# A minibinder for a Bacteroidales thioesterase domain-containing protein

Our target is a thioesterase domain-containing protein from Bacteroidales: MNIDREKKIIDGRDGLSKTLGMEFLSTPEPDTCMARMHVDGRNTQPFGFLSGGASLALAENLAGVGSLALCPDRLAVGINVSGSHVQAVREGDTVTALARLQYKGHTLHQWLVDIRNSRGDLISTVHVTNYVLPAKGKSGAQKTTEDKDNSERKDAE

We start from this 65-residue minibinder: MKKLKVGKYIIKYLAYYDEKMKKYLVFFSARNESDSESNRRSYIYGYFYADSEEEAEEMFIEKFQ

Predicted starting complex, target first:
């Protein structure tokens, strides 16, 4: 997917993705997005290995970018991040995350994120569920204030 | 973005230079031409480092032919 708009938003302010050194990359297919991150003092645990928490943050931030790109007039927030770390990564390497859309509902997105080292070895697999907030002044299909009549319908009932 | 056919597969890829690795990070998708584009689960995704787009295309031929 094209994520140039989301990159501008991220580049324009401080945040965890910037602090940890994430770089977000567009992909040729509409159901994927990608990030890379150099392993250094911004994202390592005290013994010079990539922190498992930094890998979870990479996956969650990337899936958030993907959901924002899918729904540009709405916000998306992570509600579950679950991962397994299967290989250590030393300082000096670069890791690449690929997020693949697994489910796109009106209010929930599910992403599968694989993280690999520069040799292509799998280091983590992460599942991310995002909740997509209603556009300003609206709720989901069963919540309604759309259109409000808010007071009319609610008062009648 | 570049597109090529290798065997039965339609391949699309993007290449991003990595200054620290001094190689291209190449991301690709591959679809069997017999599968519908709407069948998203039939898509193969991957990425690897290559010295050039020419090397990346040689690697696609080796993998998908």
């Amino acid at each position: 997917m094209n994520i140039d708009r989301e990159k501008k938003i991220i580049d324009g302010r401080d945040g965890l993705s910037k602090t940890l050194g994430m770089e977000f990359l567009s992909t040729p297919e509409p159901d994927t997005c990608m990030a890379r991150m150099h392993v250094d003092g911004r994202n390592t645990q005290p013994f010079g290995f990539l922190s498992g928490g930094a890998s979870l943050a990479l996956a969650e931030n990337l899936a958030g970018v993907g959901s924002l790109a899918l729904c540009p007039d709405r916000l998306a927030v992570g509600i579950n991040v679950s991962g397994s770390h299967v290989q250590a990564v030393r300082e000096g390497d670069t890791v690449t995350a690929l997020a693949r859309l697994q489910y796109k509902g009106h209010t929930l997105h599910q992403w599968l994120v694989d993280i690999r080292n520069s040799r292509g070895d799998l280091i983590s697999t992460v599942h991310v569920t995002n909740y997509v907030l209603p556009a300003k002044g609206k709720s989901g299909a069963q919540k309604t204030t759309e259109d409000k009549d808010n007071s009319e319908r609610k008062d009648a009932e | 973005m570049k597109k090529l056919k290798v065997g039965k597969y339609i391949i699309k890829y993007l290449a991003y230079y990595d200054e620290k690795m001094k190689k291209y990070l190449v991301f690709f998708s591959a679809r069997n031409e017999s599968d519908s584009e709407s069948n998203r689960r039939s898509y193969i995704y991957g990425y690897f480092y290559a010295d050039s787009e020419e090397e990346a295309e040689e690697m696609f031929i080796e993998k998908f032919q």

The site is a surface of target strands, with hydrophobic L25, M34 and L98 among threonines and the arginines R36, R100 and R116. Beside them, a loop carries P28 and the acidic E29 and D31.

Every structure and outcome here is computed, and nothing is measured. Each candidate is compared with the reference, our best design so far. Numbered positions are the binder's, while names like E29 always mean the target.

## Across the binder's sheet

We begin with Y to D at position 16 and S to A at position 29. The tyrosine rests against L25 and hydrogen-bonds to the S26 backbone, while the serine bonds to E29. Against the reference, predicted binding is far worse. The model cannot place this binder reliably, so contacts cannot tell us which change matters.

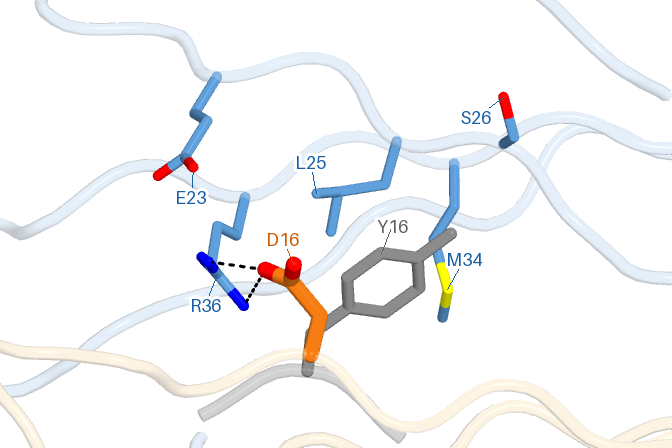
Y to D at position 16 near L25, S26 and R36, with the old side chain gray, the new one orange and target residues blue. In every panel, a dashed line is a polar contact in that particular model; only those that persist from model to model count as bonds in the text.

Next come F to Y at position 27, which touches T27, P28, M34 and L98, and Y to F at position 47, which touches M34, T96, L98 and R116. With these changes, the binder is predicted to bind worse. Position 27 gains a hydrogen bond to T32, but position 47 loses M34, L98 and its bond to the T96 backbone, and position 45 loses its bond to D31. Perhaps the added hydroxyl fits poorly among hydrophobic neighbors.

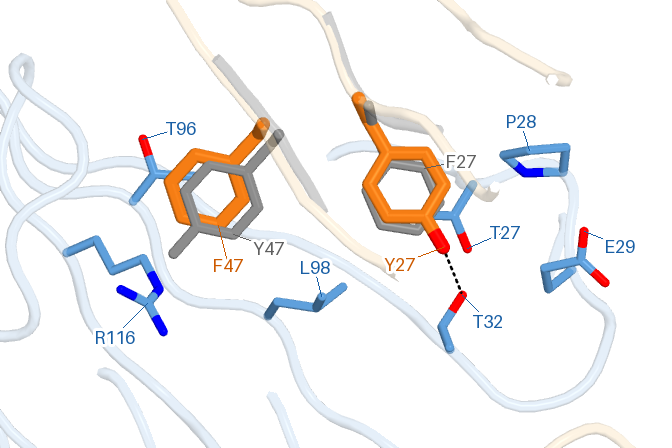
F to Y at position 27 and Y to F at position 47, with T32, T96 and R116.

Now take M to F at position 21 and Y to F at position 49. Both old residues touch S118, and the methionine also meets T94. For predicted binding, the pair is detrimental. Position 21 keeps its partners, but position 49 only grazes S118, so a phenylalanine may suit this polar edge less well.

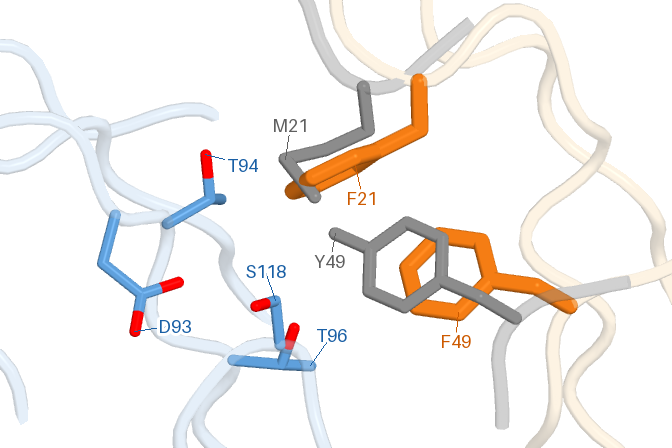
M to F at position 21 and Y to F at position 49, with T94 and S118.

We try K to N at positions 12 and 20. The first lysine touches P28 and forms a salt bridge with E29; the second lies against H38. The modelled binder probably holds less tightly. Position 20 keeps H38, while the salt bridge becomes a hydrogen bond, plausibly a weaker match for an acidic loop.

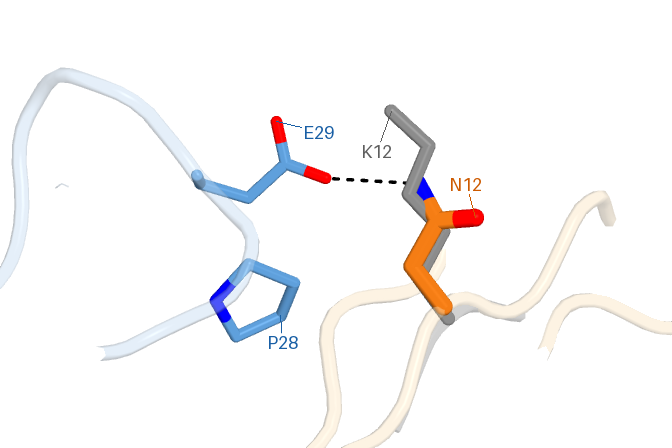
K to N at position 12, with P28 and E29.

Consider Y to H at position 45 and G to M at position 46. The tyrosine touches E29, T32 and R100 and bonds to D31; the glycine has no lasting contact. Predicted binding is likely to be better, and this becomes the reference. Histidine trades the D31 bond for a backbone hydrogen bond with R100. Methionine makes no consistent contact, though replacing glycine might steady the strand.

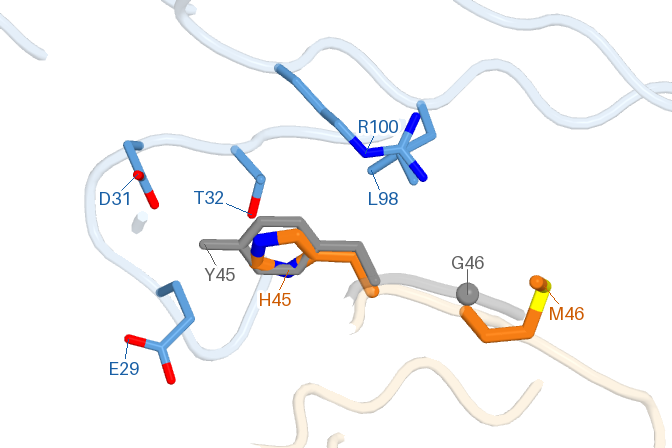
Y to H at position 45 and G to M at position 46, with E29, D31 and R100.

## The second strand and its neighbors

Our next candidate has Y to F at position 17 and D to P at position 18. Both old residues engage R36, through a backbone hydrogen bond and a salt bridge respectively. Compared with the reference, computed binding is far worse. No dependable bound structure emerges. Proline removes the charge and a backbone NH, so it may disrupt both the bridge and the strand.

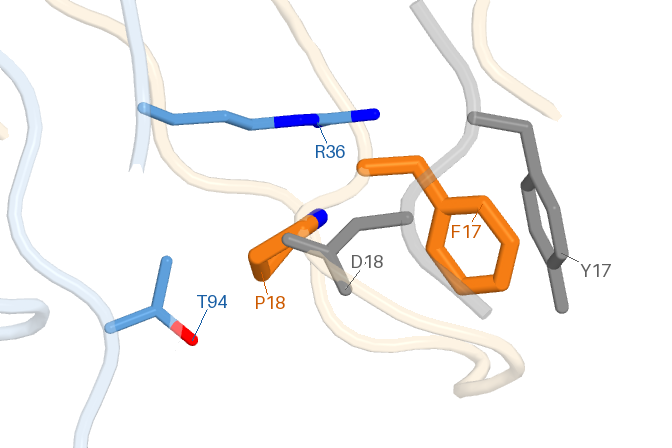
Y to F at position 17 and D to P at position 18, with R36 and T94.

Then comes L to M at position 14, lying along S26, T27 and P28, with Y to W at position 16, beside L25 and S26. If we make both, the binder is expected to bind much worse. Methionine keeps its contacts. Tryptophan reaches M34 but loses the S26 bond, and position 18 loses its bridge to R36, perhaps disturbed by the larger ring.

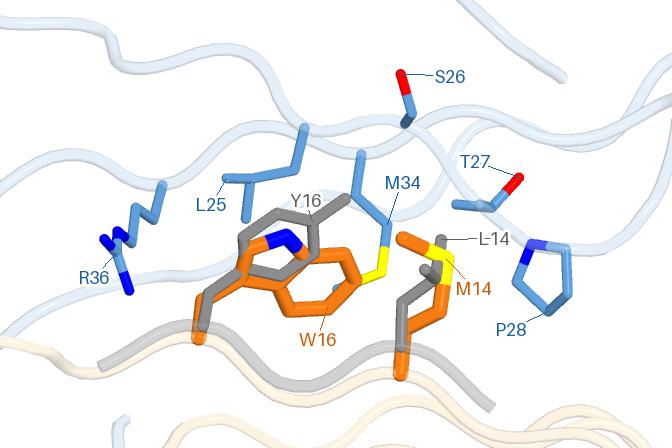
L to M at position 14 and Y to W at position 16, with L25, S26, P28 and M34.

We pair M to V at position 1, against P28, with Y to F at position 47, which now touches M34, T96 and R116. In the model, this is beneficial, and we carry both forward. Valine keeps P28, phenylalanine keeps T96 and R116, and position 46 reaches R116, although the hydrogen bonds to T96 and R100 go. The contacts do not clearly explain the gain. This phenylalanine also appears in an earlier losing pair, so context may matter.

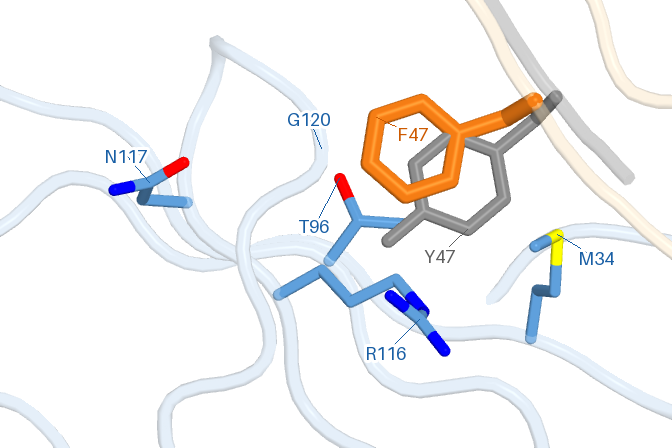
Y to F at position 47, with M34, T96 and R116.

## The acidic loop and the opposite edge

Here we combine V to I at position 1, K to A at position 12 and F to R at position 47. The old residues meet P28, bridge to E29, and touch T96 and R116, respectively. Binding is probably less tight, by prediction. Isoleucine keeps P28, and arginine bonds to T96 and bridges to D114. However, it sits near positive R116, and alanine gives up the E29 bridge; either could outweigh those gains.

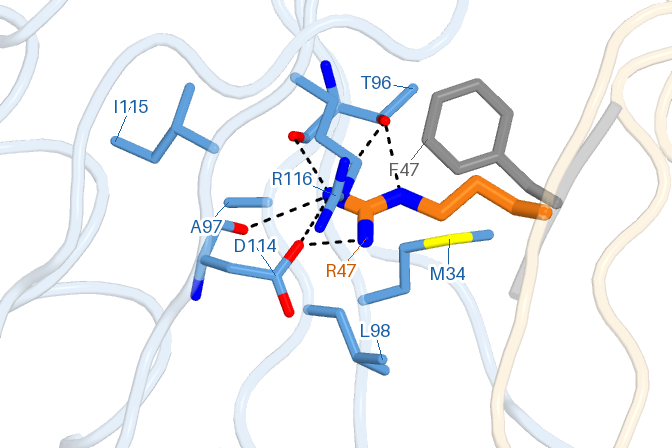
F to R at position 47, with T96, D114 and R116.

Take Y to L at position 13, which just brushes P28, and R to N at position 40, which bridges to E29 and D31. Modelled binding is likely to be far poorer. Leucine has no lasting contact, and asparagine holds only D31, through a hydrogen bond. Losing positive charge at this loop is a plausible cause.

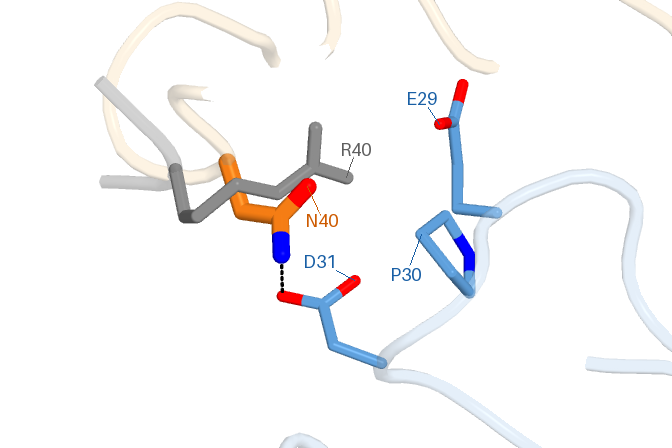
R to N at position 40, with E29, P30 and D31.

Now we make K to R at position 12 and Y to E at position 43, where both old residues contact E29. Relative to the reference, predicted binding is much worse. Arginine keeps the salt bridge and adds a bond to the P28 backbone. Glutamate puts negative charge beside E29, making repulsion the likelier explanation, and position 18 also loses its R36 bridge.

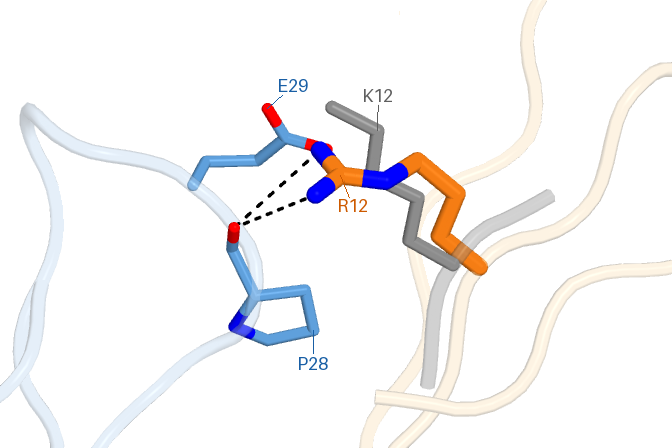
K to R at position 12, with P28 and E29.

Next are Y to W at position 13, which skims P28, and K to L at position 20, against H38. With both, the binder is predicted to bind about equally well, so the reference stays. The contacts are unchanged, suggesting that position 20 does not need its charge.

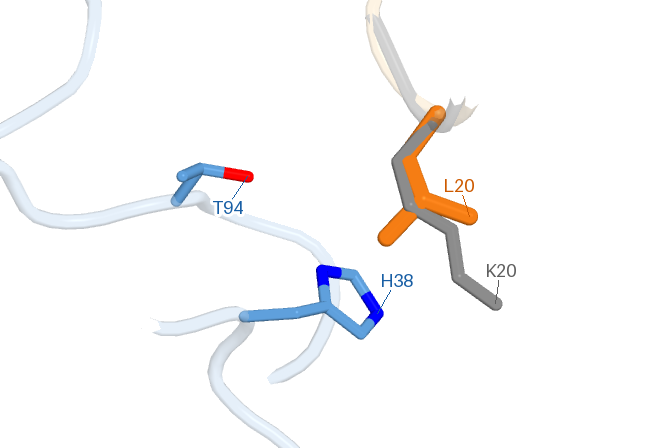
K to L at position 20, with H38 and T94.

We revisit L to M at position 14, along S26 to P28, with M to H at position 46, against R116. For computed binding, the pair is roughly neutral, and we keep neither. Methionine preserves the loop contacts, while histidine only brushes R116 and G120. This points toward tryptophan at position 16 as the earlier problem.

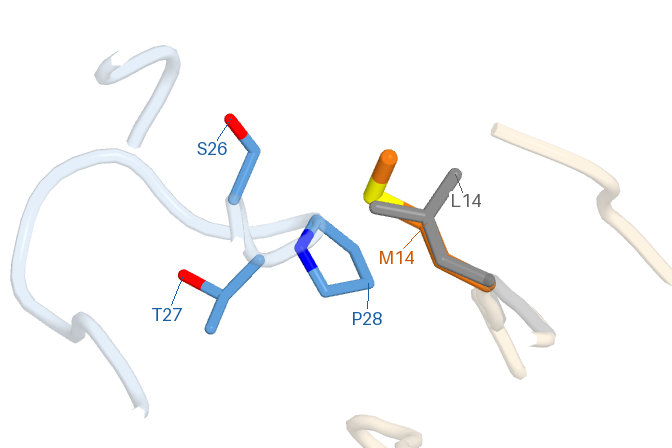
L to M at position 14, with S26, T27 and P28.

## Around M34

Consider Y to F at position 16, beside L25 and bonded to S26, and F to H at position 27, which now touches only M34. The modelled binder probably binds less tightly. Position 16 loses its hydrogen bond, while histidine adds T27, P28 and L98. A polar ring may be costly there, despite its extra contacts.

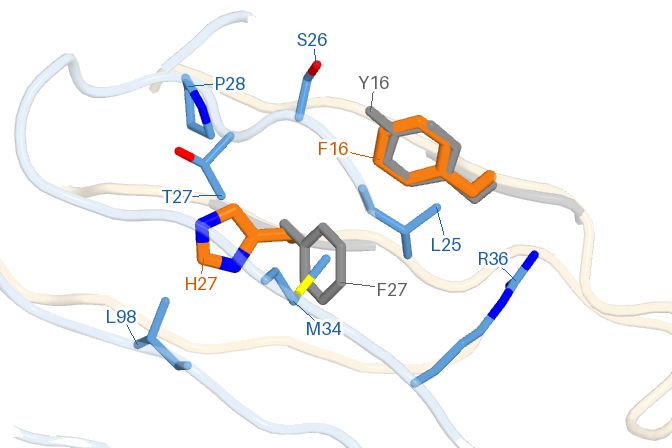
Y to F at position 16 and F to H at position 27, with L25, S26, M34 and L98.

Then we try Y to F at position 43, against E29, and F to W at position 47, against T96 and R116. Predicted binding is likely to be poorer. Position 43 keeps E29. Tryptophan exchanges R116 for M34 and G120, and position 17 loses its backbone bond to R36, so the added bulk may shift the binder.

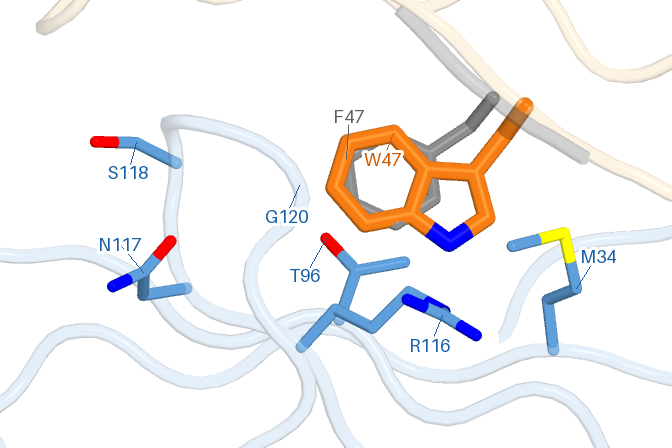
Y to F at position 43 and F to W at position 47, with M34, T96, R116 and G120.

Now combine K to R at position 12, Y to D at position 16 and F to A at position 27. The old residues meet P28 and E29, L25 and S26, and M34, respectively. Against the reference, predicted binding is better, and we keep all three. Arginine bonds to the P28 backbone and bridges to E29, aspartate bridges to R36, and alanine still touches M34, now joined by position 25. Charge pairing and a closer fit may both contribute. Since the arginine and aspartate each appear in earlier losing pairs, their companions probably matter.

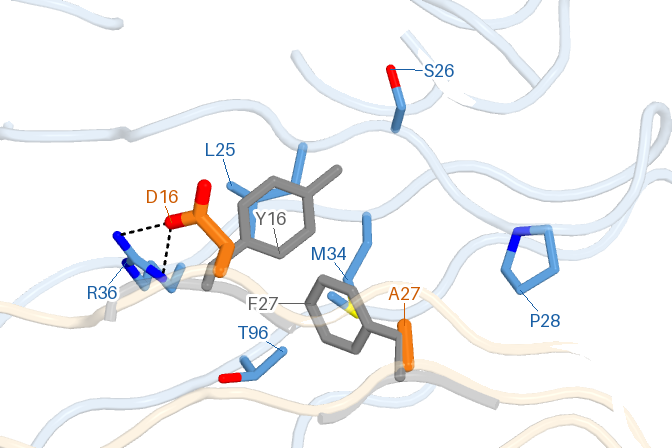
Y to D at position 16 and F to A at position 27, with L25, M34 and R36.

## What the target favors

That candidate is the best overall, with a confidently modelled interface and far better predicted binding than the start: VKKLKVGKYIIRYLADYDEKMKKYLVAFSARNESDSESNRRSYIHMFFYADSEEEAEEMFIEKFQ

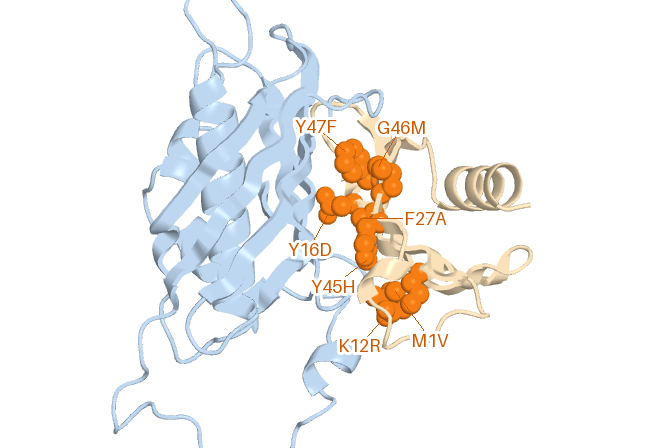
The final complex, with the target pale blue, the binder pale orange and side chains that differ from the start as orange spheres.

The predictions favor positive side chains at positions 12 and 40 facing the acidic loop, with serine at 29 and tyrosine at 43 against E29. R36 pairs with aspartates at 16 and 18 and the backbone at 17. Hydrophobic residues at 1 and 14 cover P28, while leucine at 25 and a small alanine at 27 meet M34. Histidine at 45, methionine at 46 and phenylalanine at 47 span R100, R116 and T96. Positions 13, 14, 20 and 46 seem to tolerate some variation.

The predictions disfavor negative charge beside E29, neutral replacements at 12 or 40, proline at 18, polar rings at 27, tryptophan at 16 or 47, and arginine beside R116. Because every candidate combines changes, each of these preferences remains an inference.